The target, pyrimidine/purine nucleoside phosphorylase from *Aliivibrio salmonicida*: MLTVNSYFDESVKSIGFEQNKNAISVGVMLPGSYTFGTNAAEKMTVVTGSLTIKRSSDADWVTFSSGEFFSVEGSSSFDVNVEIETAYLCEYL

The starting design, an 82-residue minibinder: SELERLRRKIARAERIAGAIQRSMPIVRKTIREQLGGEEGEELARKVRRPFAELLQEVQQRISELRRELRAEAAREAAEKRN

Co-folded model of the target and the binder:
């Protein structure tokens, strides 16, 4: 079952699906600043572009480029700065 | 204004569509490189259709917004004549 989501006035679009009973989404983000909340822990992989993020446990902003990934704790939030159009994969853990 | 708001939404949606199109050929390659093995191949095969469907939905949304823009422009033109 596929669900398309739109966030931040059309600046973020994603589509969710399952693999091996785990929820996964793929999506794109336009340049901008965003704050995302988490329920489950997440593994985020940058497909194209880059994400500069700050999680609640981070001391400073950290940048991840194409092919790199990072994790976010469940029941948390993180800030995201996007400078170029970015595609991502999100695995909910 | 409502016209300007709709124009901004359309511009953003068109940029999203472009980003989806540019990343489609890359997304599967990235998954294979990150996961590897059968798990990576399976996920790479599975994401193709969702990504294509995402593009389709965004393109449909753009069509809807353009219809709204035309309707709003017509309303404003009629109001100015009164």
């Amino acid at each position: 079952m596929l669900t398309v989501n739109s966030y931040f006035d059309e600046s973020v679009k994603s589509i969710g699906f399952e693999q091996n009973k785990n929820a996964i989404s793929v999506g794109v983000m336009l340049p901008g600043s965003y704050t995302f909340g988490t329920n489950a822990a997440e593994k985020m992989t940058v497909v194209t572009g880059s994400l500069t993020i700050k999680r609640s446990s981070d001391a400073d902003w950290v940048t991840f480029s194409s092919g790199e990934f990072f994790s976010v704790e469940g029941s948390s939030s993180f800030d995201v700065n996007v400078e170029i159009e970015t595609a991502y994969l999100c695995e909910y853990l | 204004s409502e016209l300007e708001r709709l124009r901004r939404k359309i511009a953003r949606a068109e940029r999203i569509a472009g980003a989806i199109q540019r990343s489609m050929p890359i997304v599967r390659k990235t998954i294979r490189e990150q996961l590897g093995g059968e798990e990576g191949e399976e996920l790479a095969r599975k994401v193709r259709r969702p990504f294509a469907e995402l593009l389709q939905e965004v393109q449909q949304r753009i069509s809807e917004l353009r219809r709204e823009l035309r309707a709003e422009a017509a309303r404003e033109a009629a109001e100015k004549r009164n």

The site lay mostly on the target's β-strands, where Ile15, Phe17, Val26, Val28 and Val47 offered a hydrophobic surface. Nearby target loops supplied Leu2, Leu30 and the acidic Asp9, Glu10 and Glu85. The binder laid two helices across this surface.

All structures and binding effects here were computed, not measured, and may be mistaken. Each candidate made one change to the baseline, the best binder design up to that point.

## Candidate 1: S23N

S23N left the ranking about where it was. In the binder's first helix, Ser23 had only grazed the target, while asparagine hydrogen-bonded to target Thr48 and Glu85 and rested against Ala87. Salt bridges to target Asp9 disappeared elsewhere, perhaps offsetting the gain. Serine stayed.

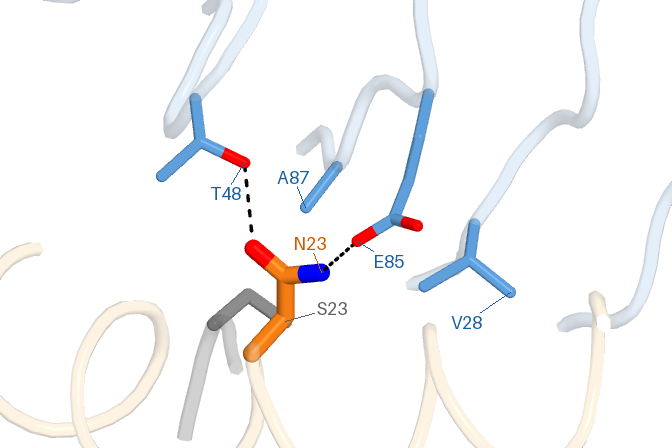
S23N near target Val28, Thr48, Glu85 and Ala87, with the old side chain gray, the new one orange and target residues blue. Only one of the repeated predictions is pictured each time, with dashes for its possible hydrogen bonds; some don't hold up in repeat predictions, and the text doesn't count them.

## Candidate 2: T30Y

T30Y was computed to be unfavorable. Tyrosine preserved this first-helix position's contact with target Val47 and also reached Thr45, but binder Ala19 lost touch with target Val28 and Glu85. The bulky ring may have disturbed how the helix sat.

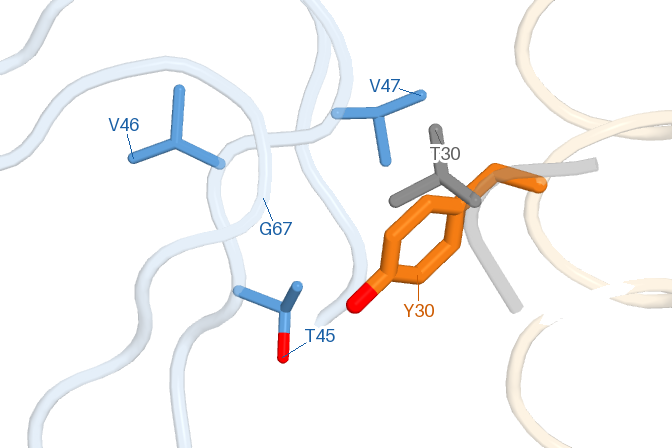
T30Y beside target Thr45, Val46, Val47 and Gly67.

## Candidate 3: A13L

With A13L, predicted affinity was higher. Ala13, in the first helix, had made no lasting contact, whereas leucine reached target Glu10. Even a charged residue has carbons to pack against, which may explain the benefit of a longer nonpolar side chain. A13L joined the baseline.

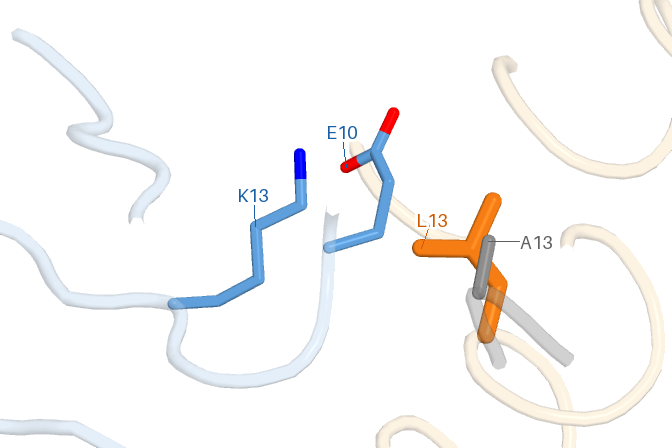
A13L with target Glu10 and Lys13.

## Candidate 4: S23N

Made on the Leu13 baseline, S23N ranked far lower. Here serine already hydrogen-bonded to target Thr48. Asparagine kept that bond and added packing against Thr48 and Ala87, while contacts elsewhere were traded. The contacts did not readily explain so large a drop, but the same change had fared very differently on two backgrounds.

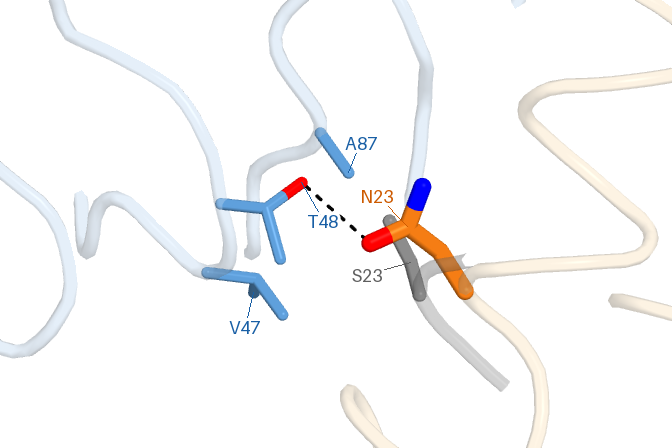
S23N near target Val47, Thr48 and Ala87.

## Candidate 5: T30G

T30G lowered predicted affinity. In this baseline, threonine only brushed the target around Thr45 and Val47. Glycine made no stable contact, the binder shifted, and its Ser23 lost the bond to target Thr48. Glycine's flexibility may have loosened the helix.

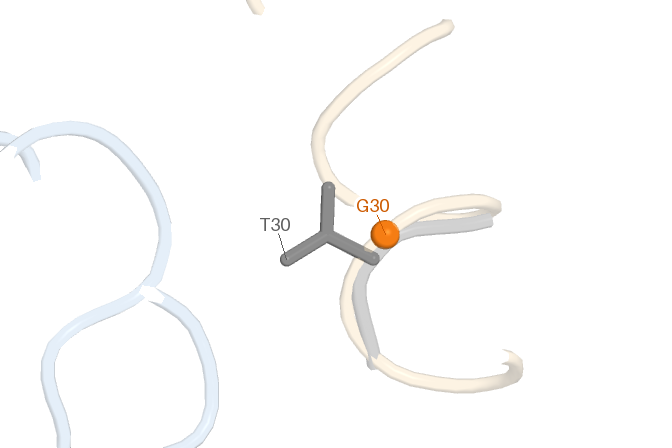
T30G, with the old binder overlaid on the new pose and no target residue close enough to draw.

## Candidate 6: V27I

V27I was computed to be roughly neutral. The first helix's Val27 had packed against target Val47, which isoleucine only skimmed despite its extra carbon. The change was not kept.

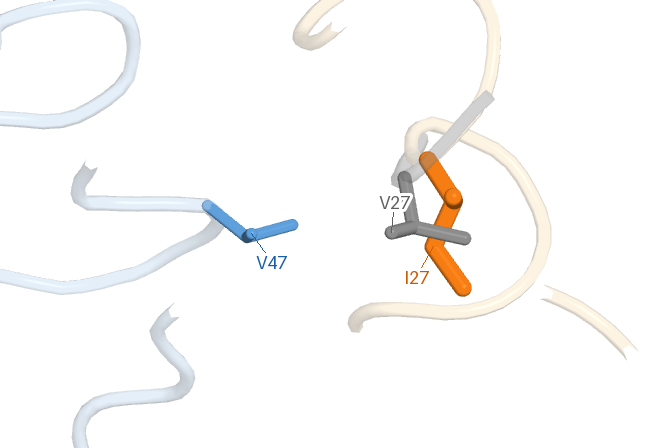
V27I next to target Val47.

## Candidate 7: V27K

The V27K candidate ranked about level with the baseline. Lysine maintained the packing against target Val47, presumably through its hydrocarbon stem. The position seemed tolerant of quite different side chains, and valine remained.

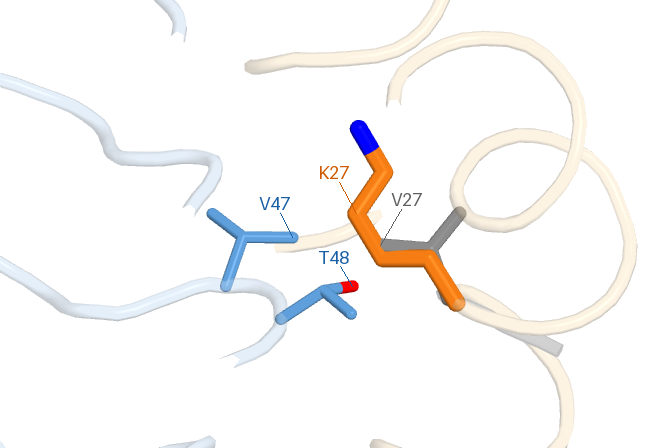
V27K near target Val47 and Thr48, with the old binder overlaid on the new pose.

## Candidate 8: L43G

Predicted affinity fell with L43G. From the second helix, leucine had lain against target Phe17, Gln19 and Ile24. Glycine retained only the backbone hydrogen bond to Gln19, suggesting that the side chain mattered for packing, helix stability or both.

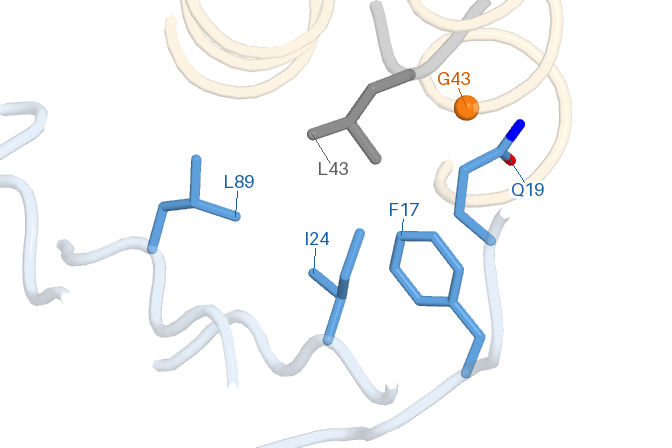
L43G among target Phe17, Gln19, Ile24 and Leu89.

## Candidate 9: E53V

E53V was computed to be favorable. Glutamate at this second-helix position had touched target Leu2, and valine touched both Leu2 and Ile15. A nonpolar side chain probably suited these hydrophobic neighbors better than a carboxylate did. The baseline now carried A13L and E53V.

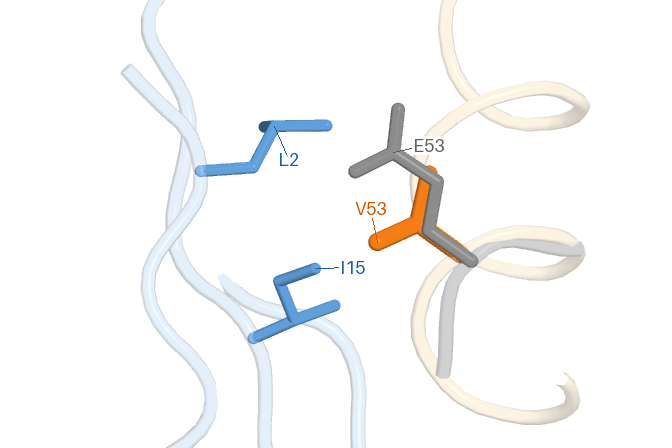
E53V with target Leu2 and Ile15.

## Candidate 10: A19L

A19L made little difference to predicted affinity. Leucine kept alanine's contact from the first helix to target Val28 and added Glu85. Binder Ser23 and Ile26 lost their contacts with target Thr48, however, possibly cancelling any benefit. Alanine was retained.

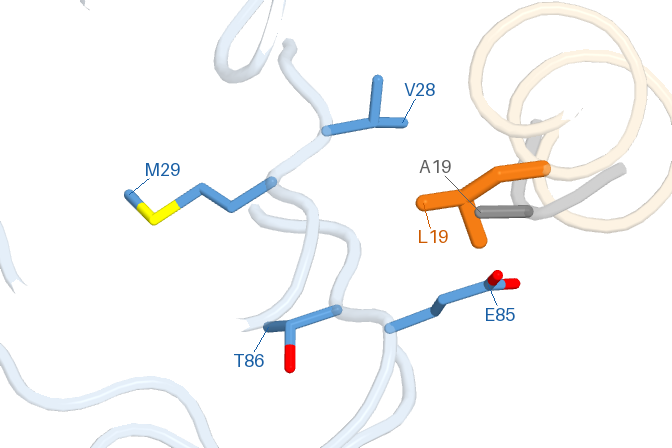
A19L beside target Val28, Met29, Glu85 and Thr86.

## Candidate 11: I16D

I16D ranked far below the baseline. The first helix's Ile16 had nestled among target Ser11, Lys13, Val28 and Leu30. With aspartate, the binder could not be placed reliably, so its new contacts were unknown. Burying a charge against valine and leucine would be expected to be costly.

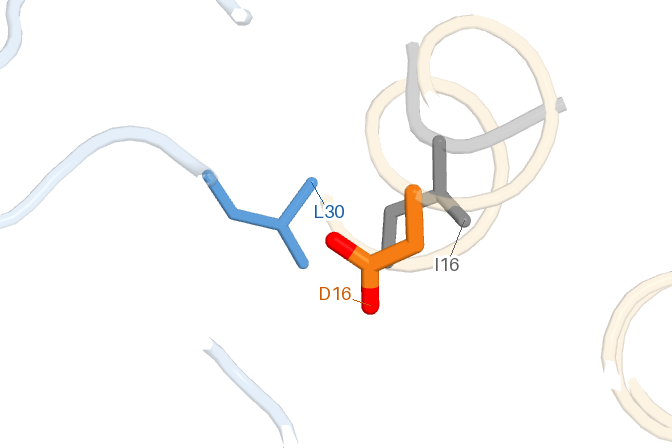
I16D and target Leu30, with the old binder overlaid on the new pose.

## Candidate 12: I16K

I16K was computed to be strongly unfavorable. Isoleucine's packing again gave way to an uncertain binding arrangement. Since both signs of charge fared badly, the likely problem was the loss of a hydrophobic fit against target Val28 and Leu30.

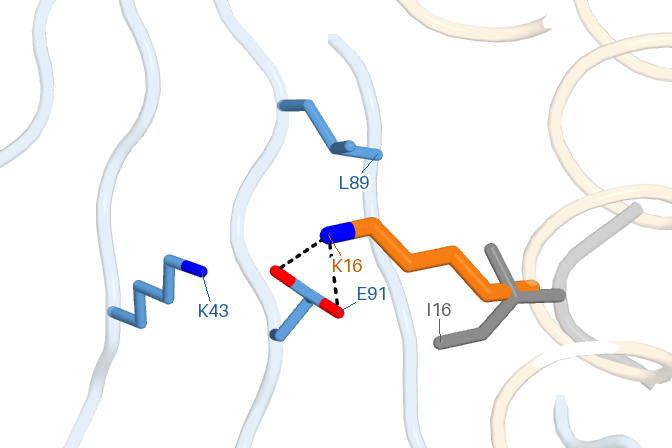
I16K with target Lys43, Leu89 and Glu91, the old binder overlaid on the new pose.

## Candidate 13: I16V

Predicted affinity was lower for I16V. Valine still met target Lys13, Val28 and Leu30 but no longer reached Ser11. The penalty was milder than for either charge, suggesting that nonpolar character mattered most and that isoleucine's extra carbon improved the fit.

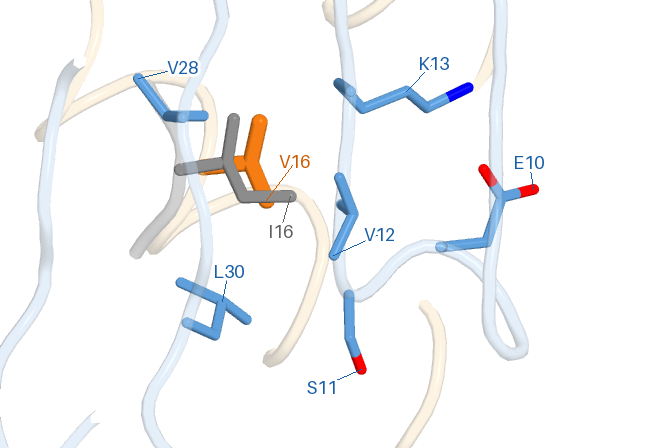
I16V among target Ser11, Lys13, Val28 and Leu30.

## Candidate 14: R49L

R49L ranked lower. Arginine and leucine alike made only glancing contact from the second helix to target Leu2, so the local contacts offered no explanation. Binder Val53 and Glu57 lost their packing against target Leu2 and Val4, respectively, hinting at an indirect effect.

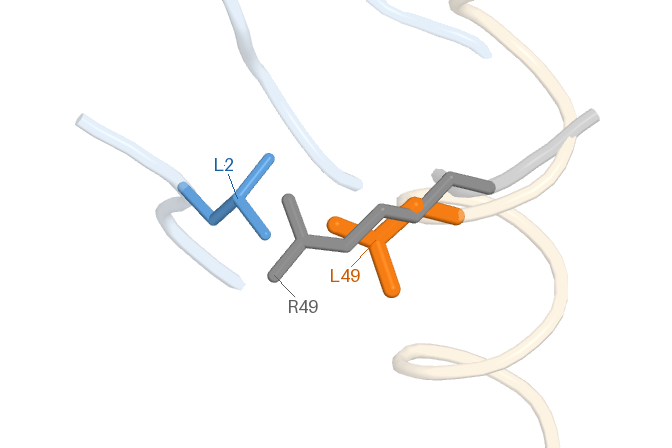
R49L near target Leu2.

## Candidate 15: S23L

S23L sharply lowered predicted affinity. Leucine replaced serine's hydrogen bond to target Thr48 with packing against Thr48 and Ala87. Asparagine had kept that bond and still ranked far lower once Leu13 was present, so extra bulk seemed a likelier shared cause than the missing bond.

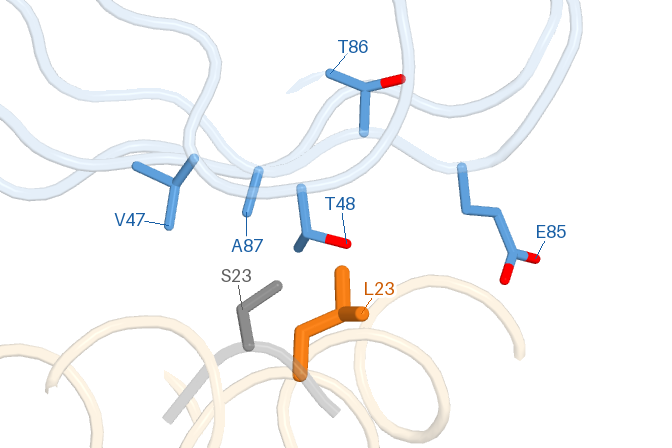
S23L beside target Val47, Thr48, Glu85 and Ala87.

## Candidate 16: K9Y

The ranking hardly moved with K9Y. Early in the first helix, lysine had formed a salt bridge with target Asp9 and leaned on Glu10. Tyrosine packed against both and hydrogen-bonded to Asp9, apparently an even exchange. Lysine stayed.

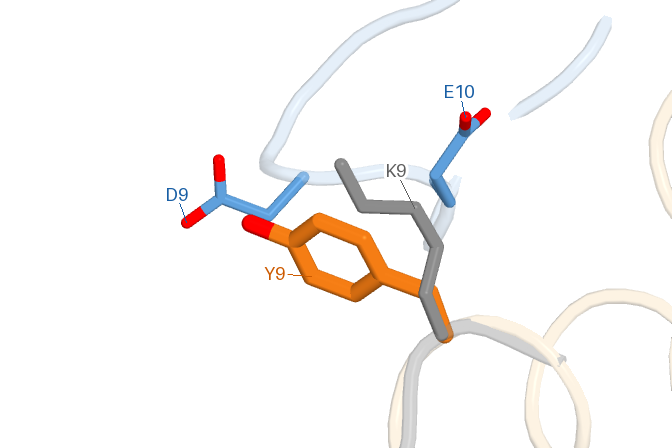
K9Y with target Asp9 and Glu10.

## Candidate 17: P50A

P50A ranked higher. Proline had contacted target Leu2 and Phe17, and alanine kept only Phe17. Elsewhere, binder Lys46 gained contact with that same ring, and binder Ile20 with target Val28. Proline disrupts helical hydrogen bonding, so replacing it may have let the second helix settle better. P50A joined A13L and E53V in the baseline.

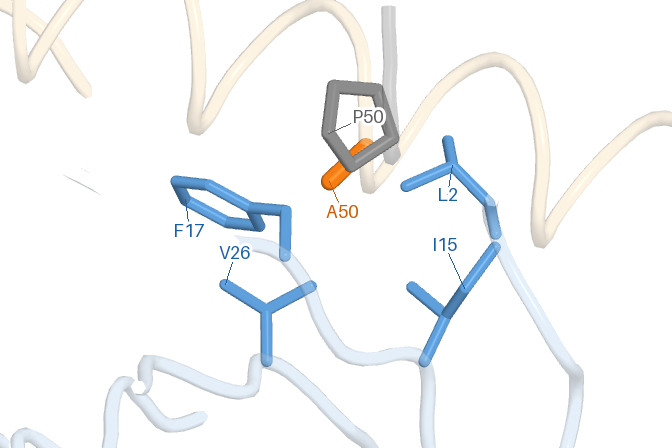
P50A among target Leu2, Ile15, Phe17 and Val26.

## Candidate 18: I16K

On the Ala50 baseline, I16K gave much lower predicted affinity. This time lysine could be placed: it kept isoleucine's contacts with target Lys13, Val28 and Leu30, added Ser11, and hydrogen-bonded to the Glu10 backbone. These additions probably could not repay the cost of holding a positive charge beside hydrophobic residues and another lysine.

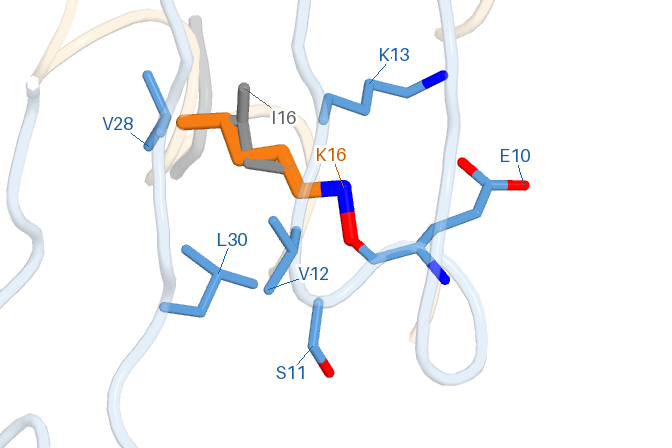
I16K among target Glu10, Ser11, Lys13, Val28 and Leu30.

## What the predictions favored

The best design was candidate 17, which combined A13L, E53V and P50A and ranked far above the start.

Its sequence: SELERLRRKIARLERIAGAIQRSMPIVRKTIREQLGGEEGEELARKVRRAFAVLLQEVQQRISELRRELRAEAAREAAEKRN

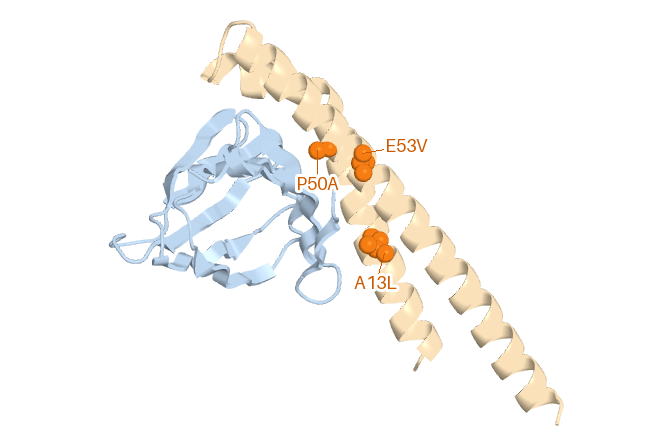
The final complex, with the target pale blue, the binder pale orange and the side chains changed by A13L, P50A and E53V as orange spheres.

The predictions favored well-fitted nonpolar side chains across the target's strands. On the binder's first helix, that meant isoleucine at 16, against target Lys13, Val28 and Leu30, and leucine at 13, reaching target Glu10. A small polar serine at 23 suited target Thr48. Binder positions 9, 19 and 27 tolerated the alternatives tried.

On the second helix, they favored leucine at 43 and alanine at 50, both against target Phe17, and valine at 53, beside target Leu2 and Ile15. Binder Phe51 and Leu54 also covered the strands, while binder Arg15 and Arg61 formed salt bridges with target Glu85 and Glu10, though none of these positions was varied.

The computed rankings argued against a charge or a shorter side chain at binder position 16, added bulk at 23 once Leu13 was present, glycine at 30 or 43, tyrosine at 30, leucine at 49 and proline at 50. Extra contacts alone were a poor guide, and the predictions appeared to reward side chains whose size and polarity suited both the target surface and their own helix.